Interviewer: The target is a DUF3572 domain-containing protein from Pseudomonadota, possibly just one domain of it: MRDRDSNEDAEALALRALVWTLVEPDRAMRLLSVTGLEPHDLRARASDPTVLSAALGFLENHEPDLIACAESLGVKPEALVRAHAKLDQGEFEA

The starting binder is a nanobody of 115 residues: QVQLQESGGGLVQAGGSLRLSCAVSGITISNYVMYWYRQAPGKQRELVAIILKSGSTVYADSAKGRFTISRDNTKNTVYLQMDNLKPEDTAVYYCNAREVIISYWGQGTQVTVSS

Computed backbone of the complex, before any changes:
Amino acid sequence: MRDRDSNEDAEALALRALVWTLVEPDRAMRLLSVTGLEPHDLRARASDPTVLSAALGFLENHEPDLIACAESLGVKPEALVRAHAKLDQGEFEA
Amino acid sequence: QVQLQESGGGLVQAGGSLRLSCAVSGITISNYVMYWYRQAPGKQRELVAIILKSGSTVYADSAKGRFTISRDNTKNTVYLQMDNLKPEDTAVYYCNAREVIISYWGQGTQVTVSS
């Protein structure tokens, strides 16, 4: 399957990846544990680039989840890694 | 104290090769995703290459087929082999280690490619 969403913006892809992460309870708890986020942060700030970047960083740091997420979303794992790098660039602009 | 120290940059003619090294202390690089970024004067910093904890690699389009990221866990060192260099590759190259929300940066090494 070719990736025809090569121009999907990084925030939209990251949001889809965050949703996928939260579906499985043990994975969601790991996300909260390693990021320091609370369940309220996920509900109230899901569109915040720092929350989205943290979700992609979590996946990037556990490759089996990264691959599984990419497969579920119909993208290559590299797309998630590139999206993370884009969101981090915004974080380092200052 | 975590330190990332890049080396191996310099002046090279177009078509040439360089190998950058990033010697890391204070952390174990196999626990981190390791990046190479570059920044040319007046331009935004851009991704060059990534090596995941598993050893899998990801490249920016500008680097694909010419650059190779690798690591030696026993020396705690990350490398960037750059072949067929072009003047547009001229930039300061930075090593970066990330674990979810924790990030460490080196100070950079200058690469200058003359035509």

Numbering is sequential along each chain, not by an antibody scheme. Where is the site?

Designer: It is mostly helical, taking in the target's V34 and T35, a stretch from S53 to L66 and another from E78 to Q89, followed by a loop containing E91 and F92. All three nanobody CDRs and part of the framework touch it. Every structure here is computed, and each outcome comes from assessing those modelled interfaces, not from measurement. Each design is compared with the best so far, called the reference.

Interviewer: What does R98Y do in the binder's CDR3?

Designer: It is expected to hurt badly. R98 forms a salt bridge with the target's D88, and with tyrosine there the binder has no reliable placement. Losing the positive charge is a plausible cause.

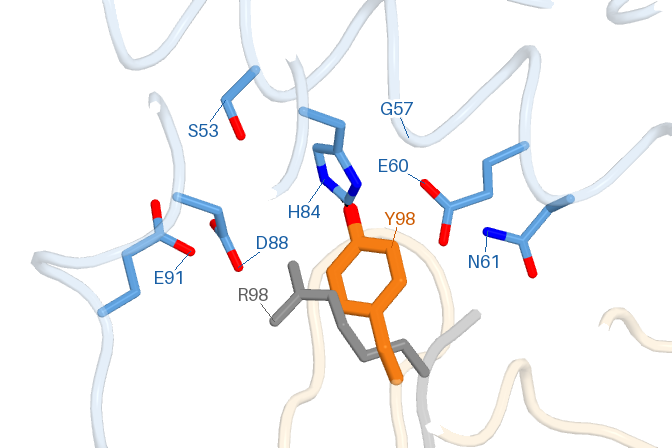
R98Y near the target's H84, D88 and E91, with the old side chain gray, the new one orange and target residues blue. Here and below, any dashes link polar atoms that lie close in one sampled model; the text goes by what most predictions agree on, which may be fewer bonds.

Interviewer: And L52V, in CDR2?

Designer: That comes out far behind in the prediction. L52 rests against the target's E63, and the shorter, branched valine may not reach as well. The modelled complex is too uncertain to show new contacts.

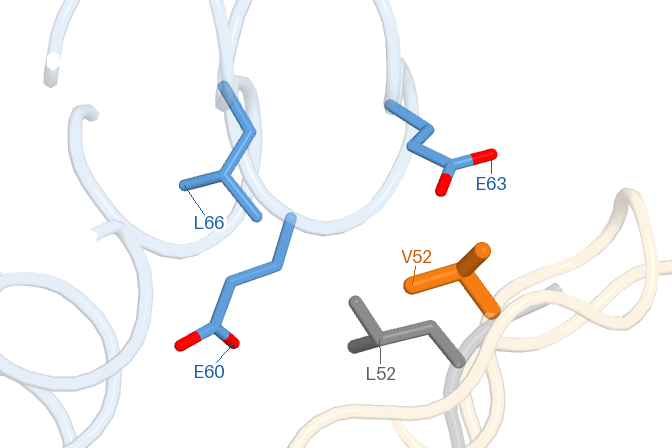
L52V beside the target's E60, E63 and L66.

Interviewer: How does S103K fare in CDR3?

Designer: It is expected to help, and becomes the reference. The serine has no stable contact with the target, whereas lysine forms salt bridges with the target's D88 and E91. A long, positive side chain seems to make use of acidic groups that serine cannot reach.

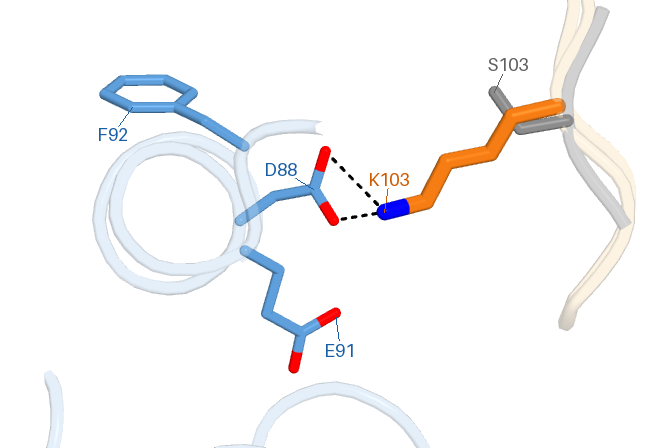
S103K with the target's D88, E91 and F92.

Interviewer: With K103 in place, what about V58T/I101L, in CDR2 and CDR3?

Designer: The pair comes out behind in the prediction. T58 keeps valine's contacts with the target's E78, V81 and R82, while L101 settles against the target's T35, which isoleucine only grazes in this reference. Elsewhere, the binder's L47 loses the target's A85, and its R98 no longer packs against the target's D88. This design cannot tell us which mutation is responsible.

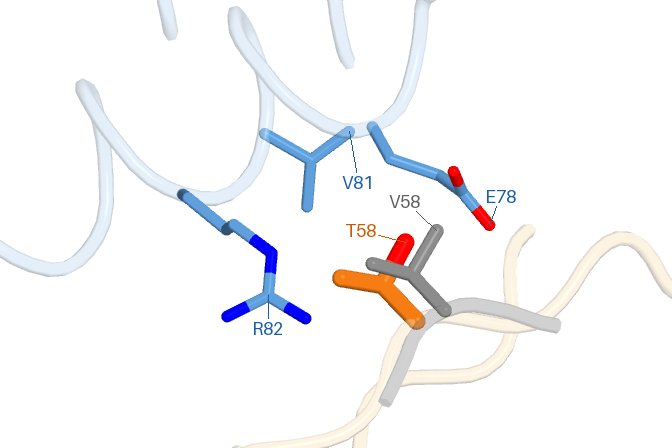
V58T among the target's E78, V81 and R82.

Interviewer: What happens with K53T/S56H, both in CDR2?

Designer: The prediction puts it far behind. K53 hydrogen-bonds to and lies against the target's N61, which threonine hardly reaches. H56 makes fuller contact with the target's E63 than serine does, but the binder's Y35 loses its hydrogen bond to the target's H84, and like charges approach each other elsewhere. The two mutations may together unsettle the wider fit.

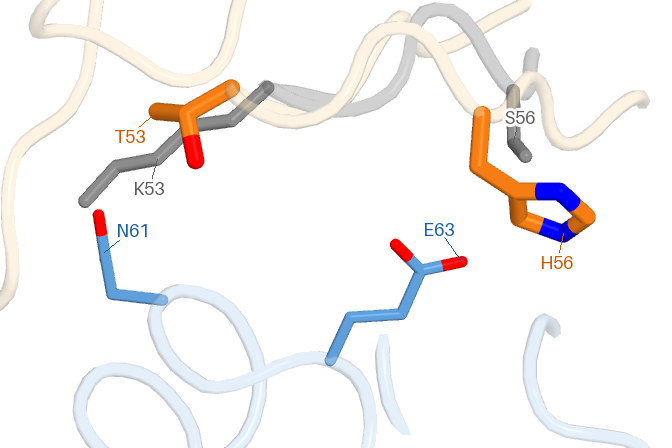
K53T/S56H next to the target's N61 and E63.

Interviewer: And K53L by itself?

Designer: It is expected to hurt. Leucine still lies against the target's N61, but its side chain cannot form lysine's hydrogen bond. The binder's Y35 also loses packing with the target's E60. I infer that position 53 benefits from a suitably placed donor.

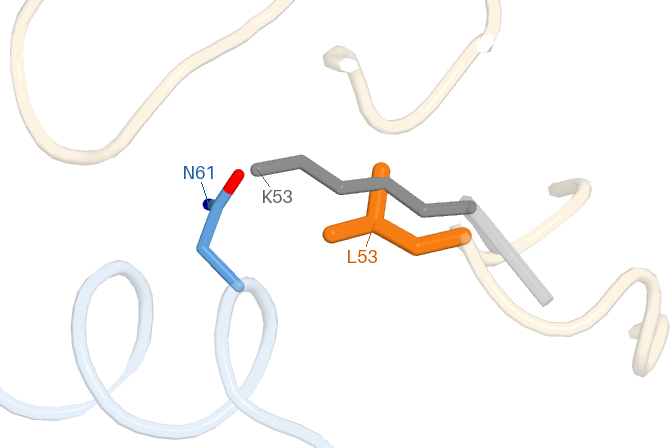
K53L beside the target's N61.

Interviewer: What about L52M/K53R?

Designer: Together they come out well behind in the prediction. Methionine keeps leucine's contact with the target's E63, but arginine only brushes the target's N61, and the binder's V58 loses the target's V81 and R82. Keeping a positive charge at 53 does not preserve the hydrogen bond here, though either mutation could be at fault.

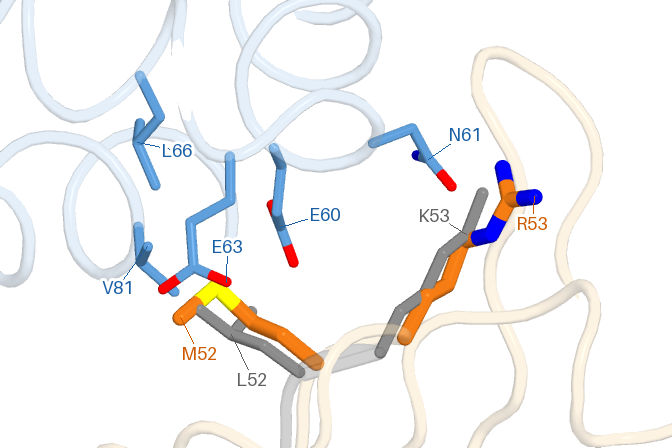
L52M/K53R with the target's E60, N61, E63 and V81.

Interviewer: Back in CDR3, how does E99A/I101Y do?

Designer: This design is expected to hurt. Position 99 skims the target's N61 before and after. Isoleucine lightly touches the target's V34 and T35, while tyrosine grazes only V34, so the ring adds no packing. The binder's Y35 and L47 also lose packing against the target's E60 and A85, respectively. The two effects cannot be separated.

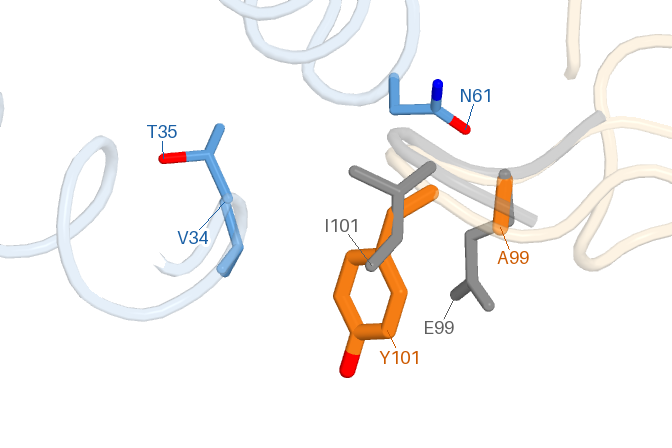
E99A/I101Y near the target's V34, T35 and N61.

Interviewer: And R98K/E99I?

Designer: It comes out ahead in the prediction and is the new reference. K98 retains arginine's packing and salt bridge with the target's D88, and I99, like the glutamate, scarcely meets the target's N61. The gains are in the binder's framework: Y37 hydrogen-bonds to the backbone of the target's A85 and packs against its Q89, and the binder's Q44 hydrogen-bonds to that same Q89. The binder's Y35 and K53 lose some packing. Removing a negative charge near an acidic surface might contribute, but neither mutation can be credited alone.

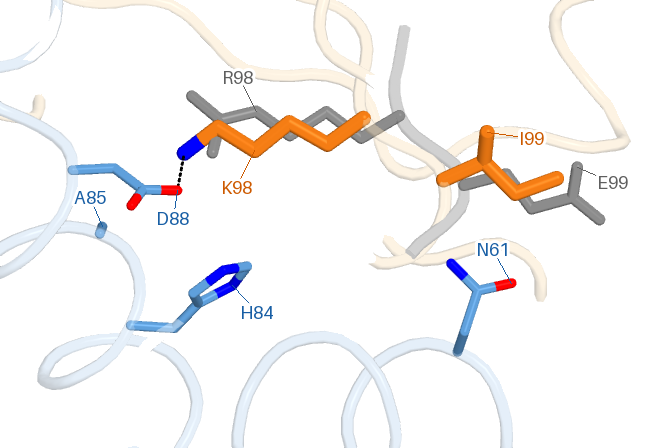
R98K/E99I with the target's N61, H84, A85 and D88.

Interviewer: On that reference, carrying K98, I99 and K103, what does V58R do?

Designer: It is expected to hurt a great deal. Valine nestles against the target's E78, V81 and R82, and with arginine no dependable complex emerges. Although E78 offers an opposite charge, the long side chain may be crowded there or repelled by R82.

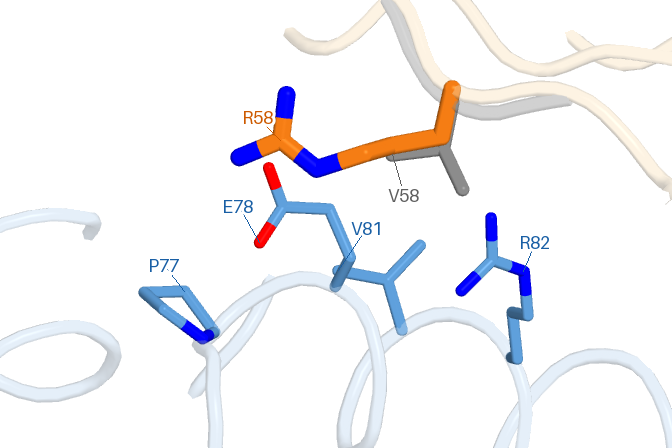
V58R laid onto the reference pose, near the target's E78, V81 and R82.

Interviewer: What about V58K/K103Y?

Designer: In the prediction it comes out far behind, again without a trustworthy pose. It replaces the compact valine with another long, positive residue and removes the charge that pairs with the target's D88 and E91. Either could be enough.

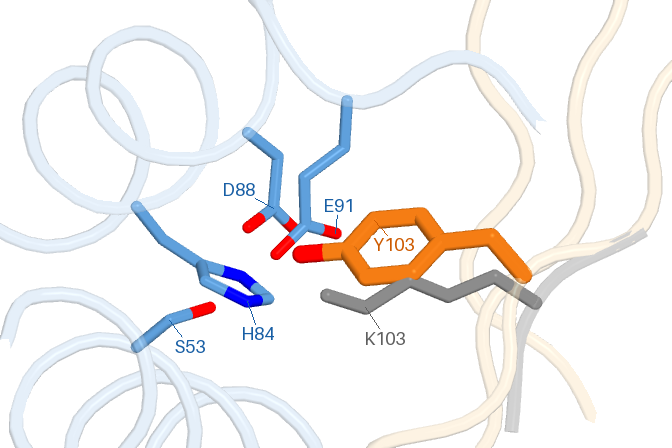
K103Y laid onto the reference pose, near the target's H84, D88 and E91.

Interviewer: How does S54D fare in CDR2?

Designer: Expect it to hurt considerably. S54 hydrogen-bonds to the target's E63 through both backbone and side chain. Aspartate keeps the backbone bond but loses the other and puts a negative charge beside the glutamate, so repulsion probably adds to the cost. The binder's Q44 also loses its bond to the target's Q89.

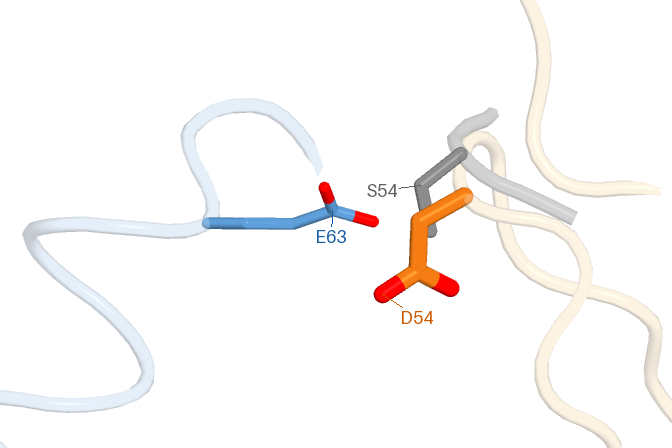
S54D beside the target's E63.

Interviewer: And an uncharged residue there, S54L?

Designer: It comes out behind in the prediction, though less severely. Leucine keeps the backbone bond and leans on the target's E63, but lacks serine's hydroxyl. The binder's Y37 and Q44 also lose their hydrogen bonds. Nonpolar contact appears to be a poor substitute for a donor facing this carboxylate.

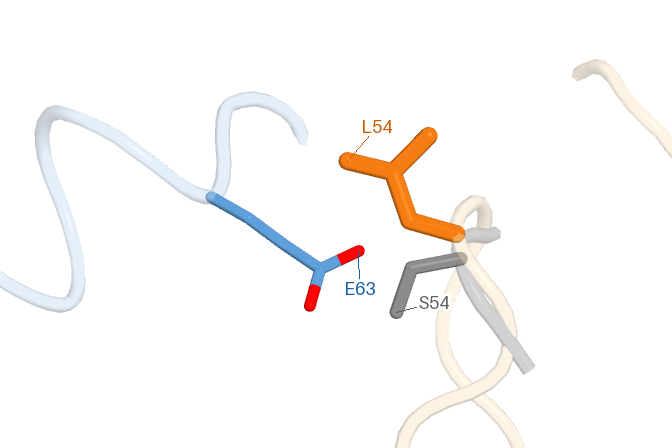
S54L against the target's E63.

Interviewer: What does V58L do?

Designer: That mutation is expected to hurt substantially. Leucine touches the target's E78 and V81 but loses its R82. The binder's Y35 gives up its bond to the target's H84, and its Y37 gives up both a hydrogen bond and packing against the target's Q89. Since arginine also fares poorly, the common problem may be size, with even one extra carbon shifting the interface.

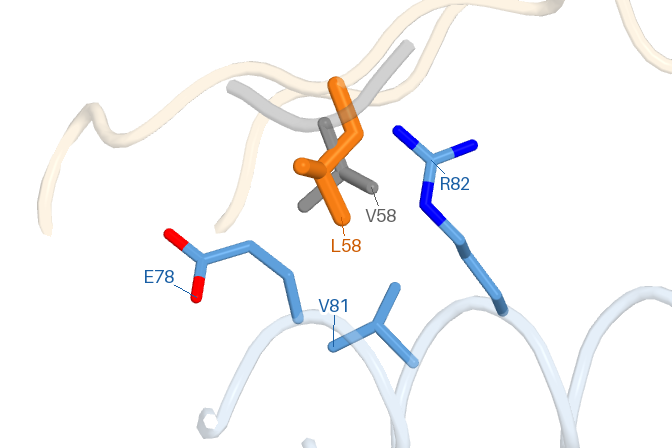
V58L among the target's E78, V81 and R82.

Interviewer: And I101L on its own?

Designer: The prediction has it coming out behind. In this reference isoleucine packs against the target's T35 and A54, and leucine does too. The binder's K53 regains packing with the target's N61, while its Q44 loses a hydrogen bond. The local contacts don't explain the result, but it suggests I101L may contribute to the setback with V58T/I101L.

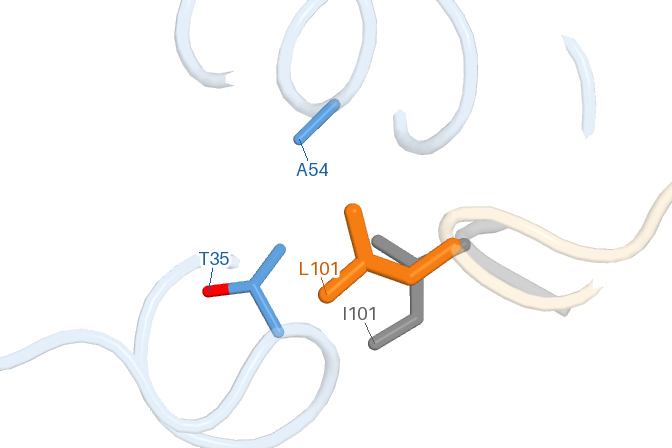
I101L with the target's T35 and A54.

Interviewer: In CDR1, what about Y35W?

Designer: It is expected to hurt. Tyrosine hydrogen-bonds to the target's E60 and H84, whereas tryptophan only presses against those two and the target's A85. The binder's Y37 and L52 lose some packing as well. The hydroxyl seems more useful here than a larger ring.

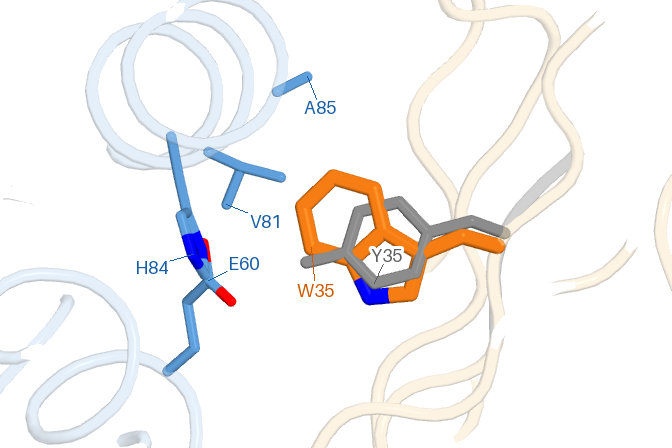
Y35W facing the target's E60, H84 and A85.

Interviewer: How does L52V do on the current reference?

Designer: Once more it comes out far behind in the prediction, this time with contacts to examine. Leucine packs against the target's E63 and V81, and valine makes only glancing contact with either. The neighbouring binder residue S54 loses its backbone bond to E63. Leucine's reach may help hold CDR2 in position.

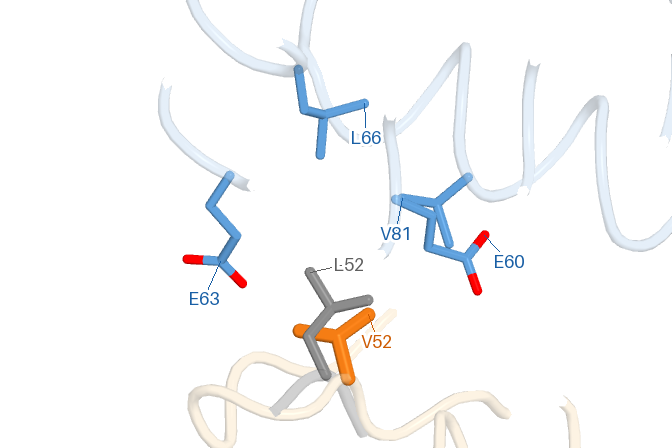
L52V near the target's E63, L66 and V81.

Interviewer: And S54V?

Designer: This one is expected to hurt. Valine touches the target's E63 but makes neither of serine's hydrogen bonds, and the binder's L52 loses contact with that glutamate too. Like aspartate and leucine, it offers no side-chain donor, which is the likeliest shared explanation.

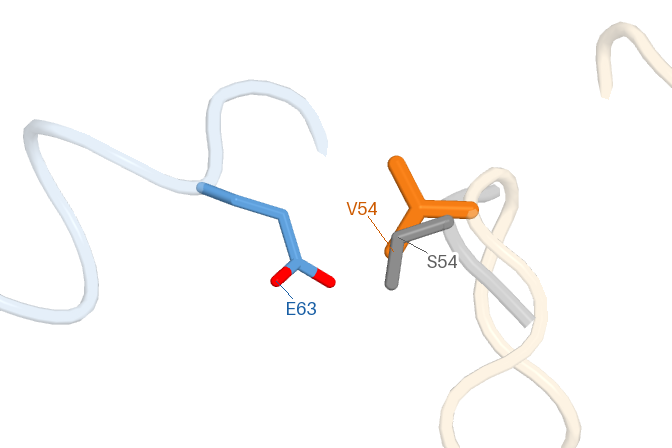
S54V next to the target's E63.

Interviewer: What happens with K98F in CDR3?

Designer: It comes out far behind in the prediction. Lysine packs against the target's D88 and forms a salt bridge with it, while phenylalanine leaves the binding arrangement unresolved. As with tyrosine, the lost charge, the bulky ring or both could be responsible.

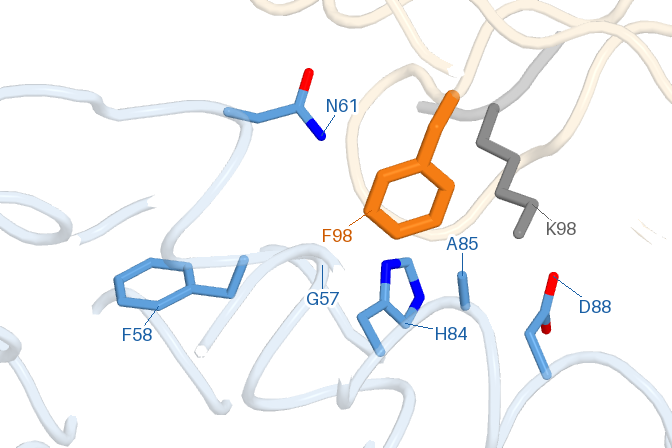
K98F near the target's H84, A85 and D88.

Interviewer: Which design is best overall?

Designer: The one carrying R98K/E99I/S103K. It comes out far ahead of the start in the prediction, although confidence in its modelled interface is only moderate.

Its sequence is: QVQLQESGGGLVQAGGSLRLSCAVSGITISNYVMYWYRQAPGKQRELVAIILKSGSTVYADSAKGRFTISRDNTKNTVYLQMDNLKPEDTAVYYCNAKIVIIKYWGQGTQVTVSS

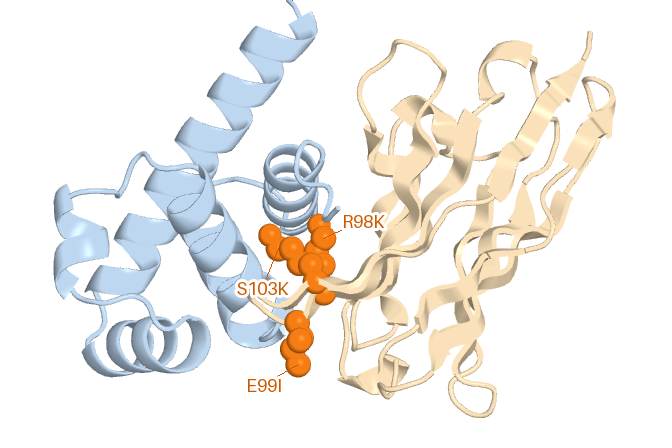
The whole final complex, with the target pale blue, the binder pale orange and the R98K/E99I/S103K side chains as orange spheres.

Interviewer: So what does this target want from a binder?

Designer: The predictions favor positive side chains at binder positions 98 and 103, facing the target's D88 and E91. Lysine serves at both, and isoleucine at 99 is supported only in combination with K98.

They also favor well-placed hydrogen bonds: the binder's Y35 to the target's E60 and H84, its K53 to the target's N61, and its S54 to the target's E63. Packing appears to depend on exact shape, with leucine at binder position 52, compact valine at 58 and isoleucine at 101. The binder's V100 and framework residues Y37, Q44, R45 and L47 also contact the target in the model, but no design varies them.

The predictions argue against aromatic rings at binder position 98, larger residues at 58, shortening 52 to valine, and trading the donors at 53 and 54 for nonpolar side chains. They weigh particularly against a negative charge at 54, beside the target's E63.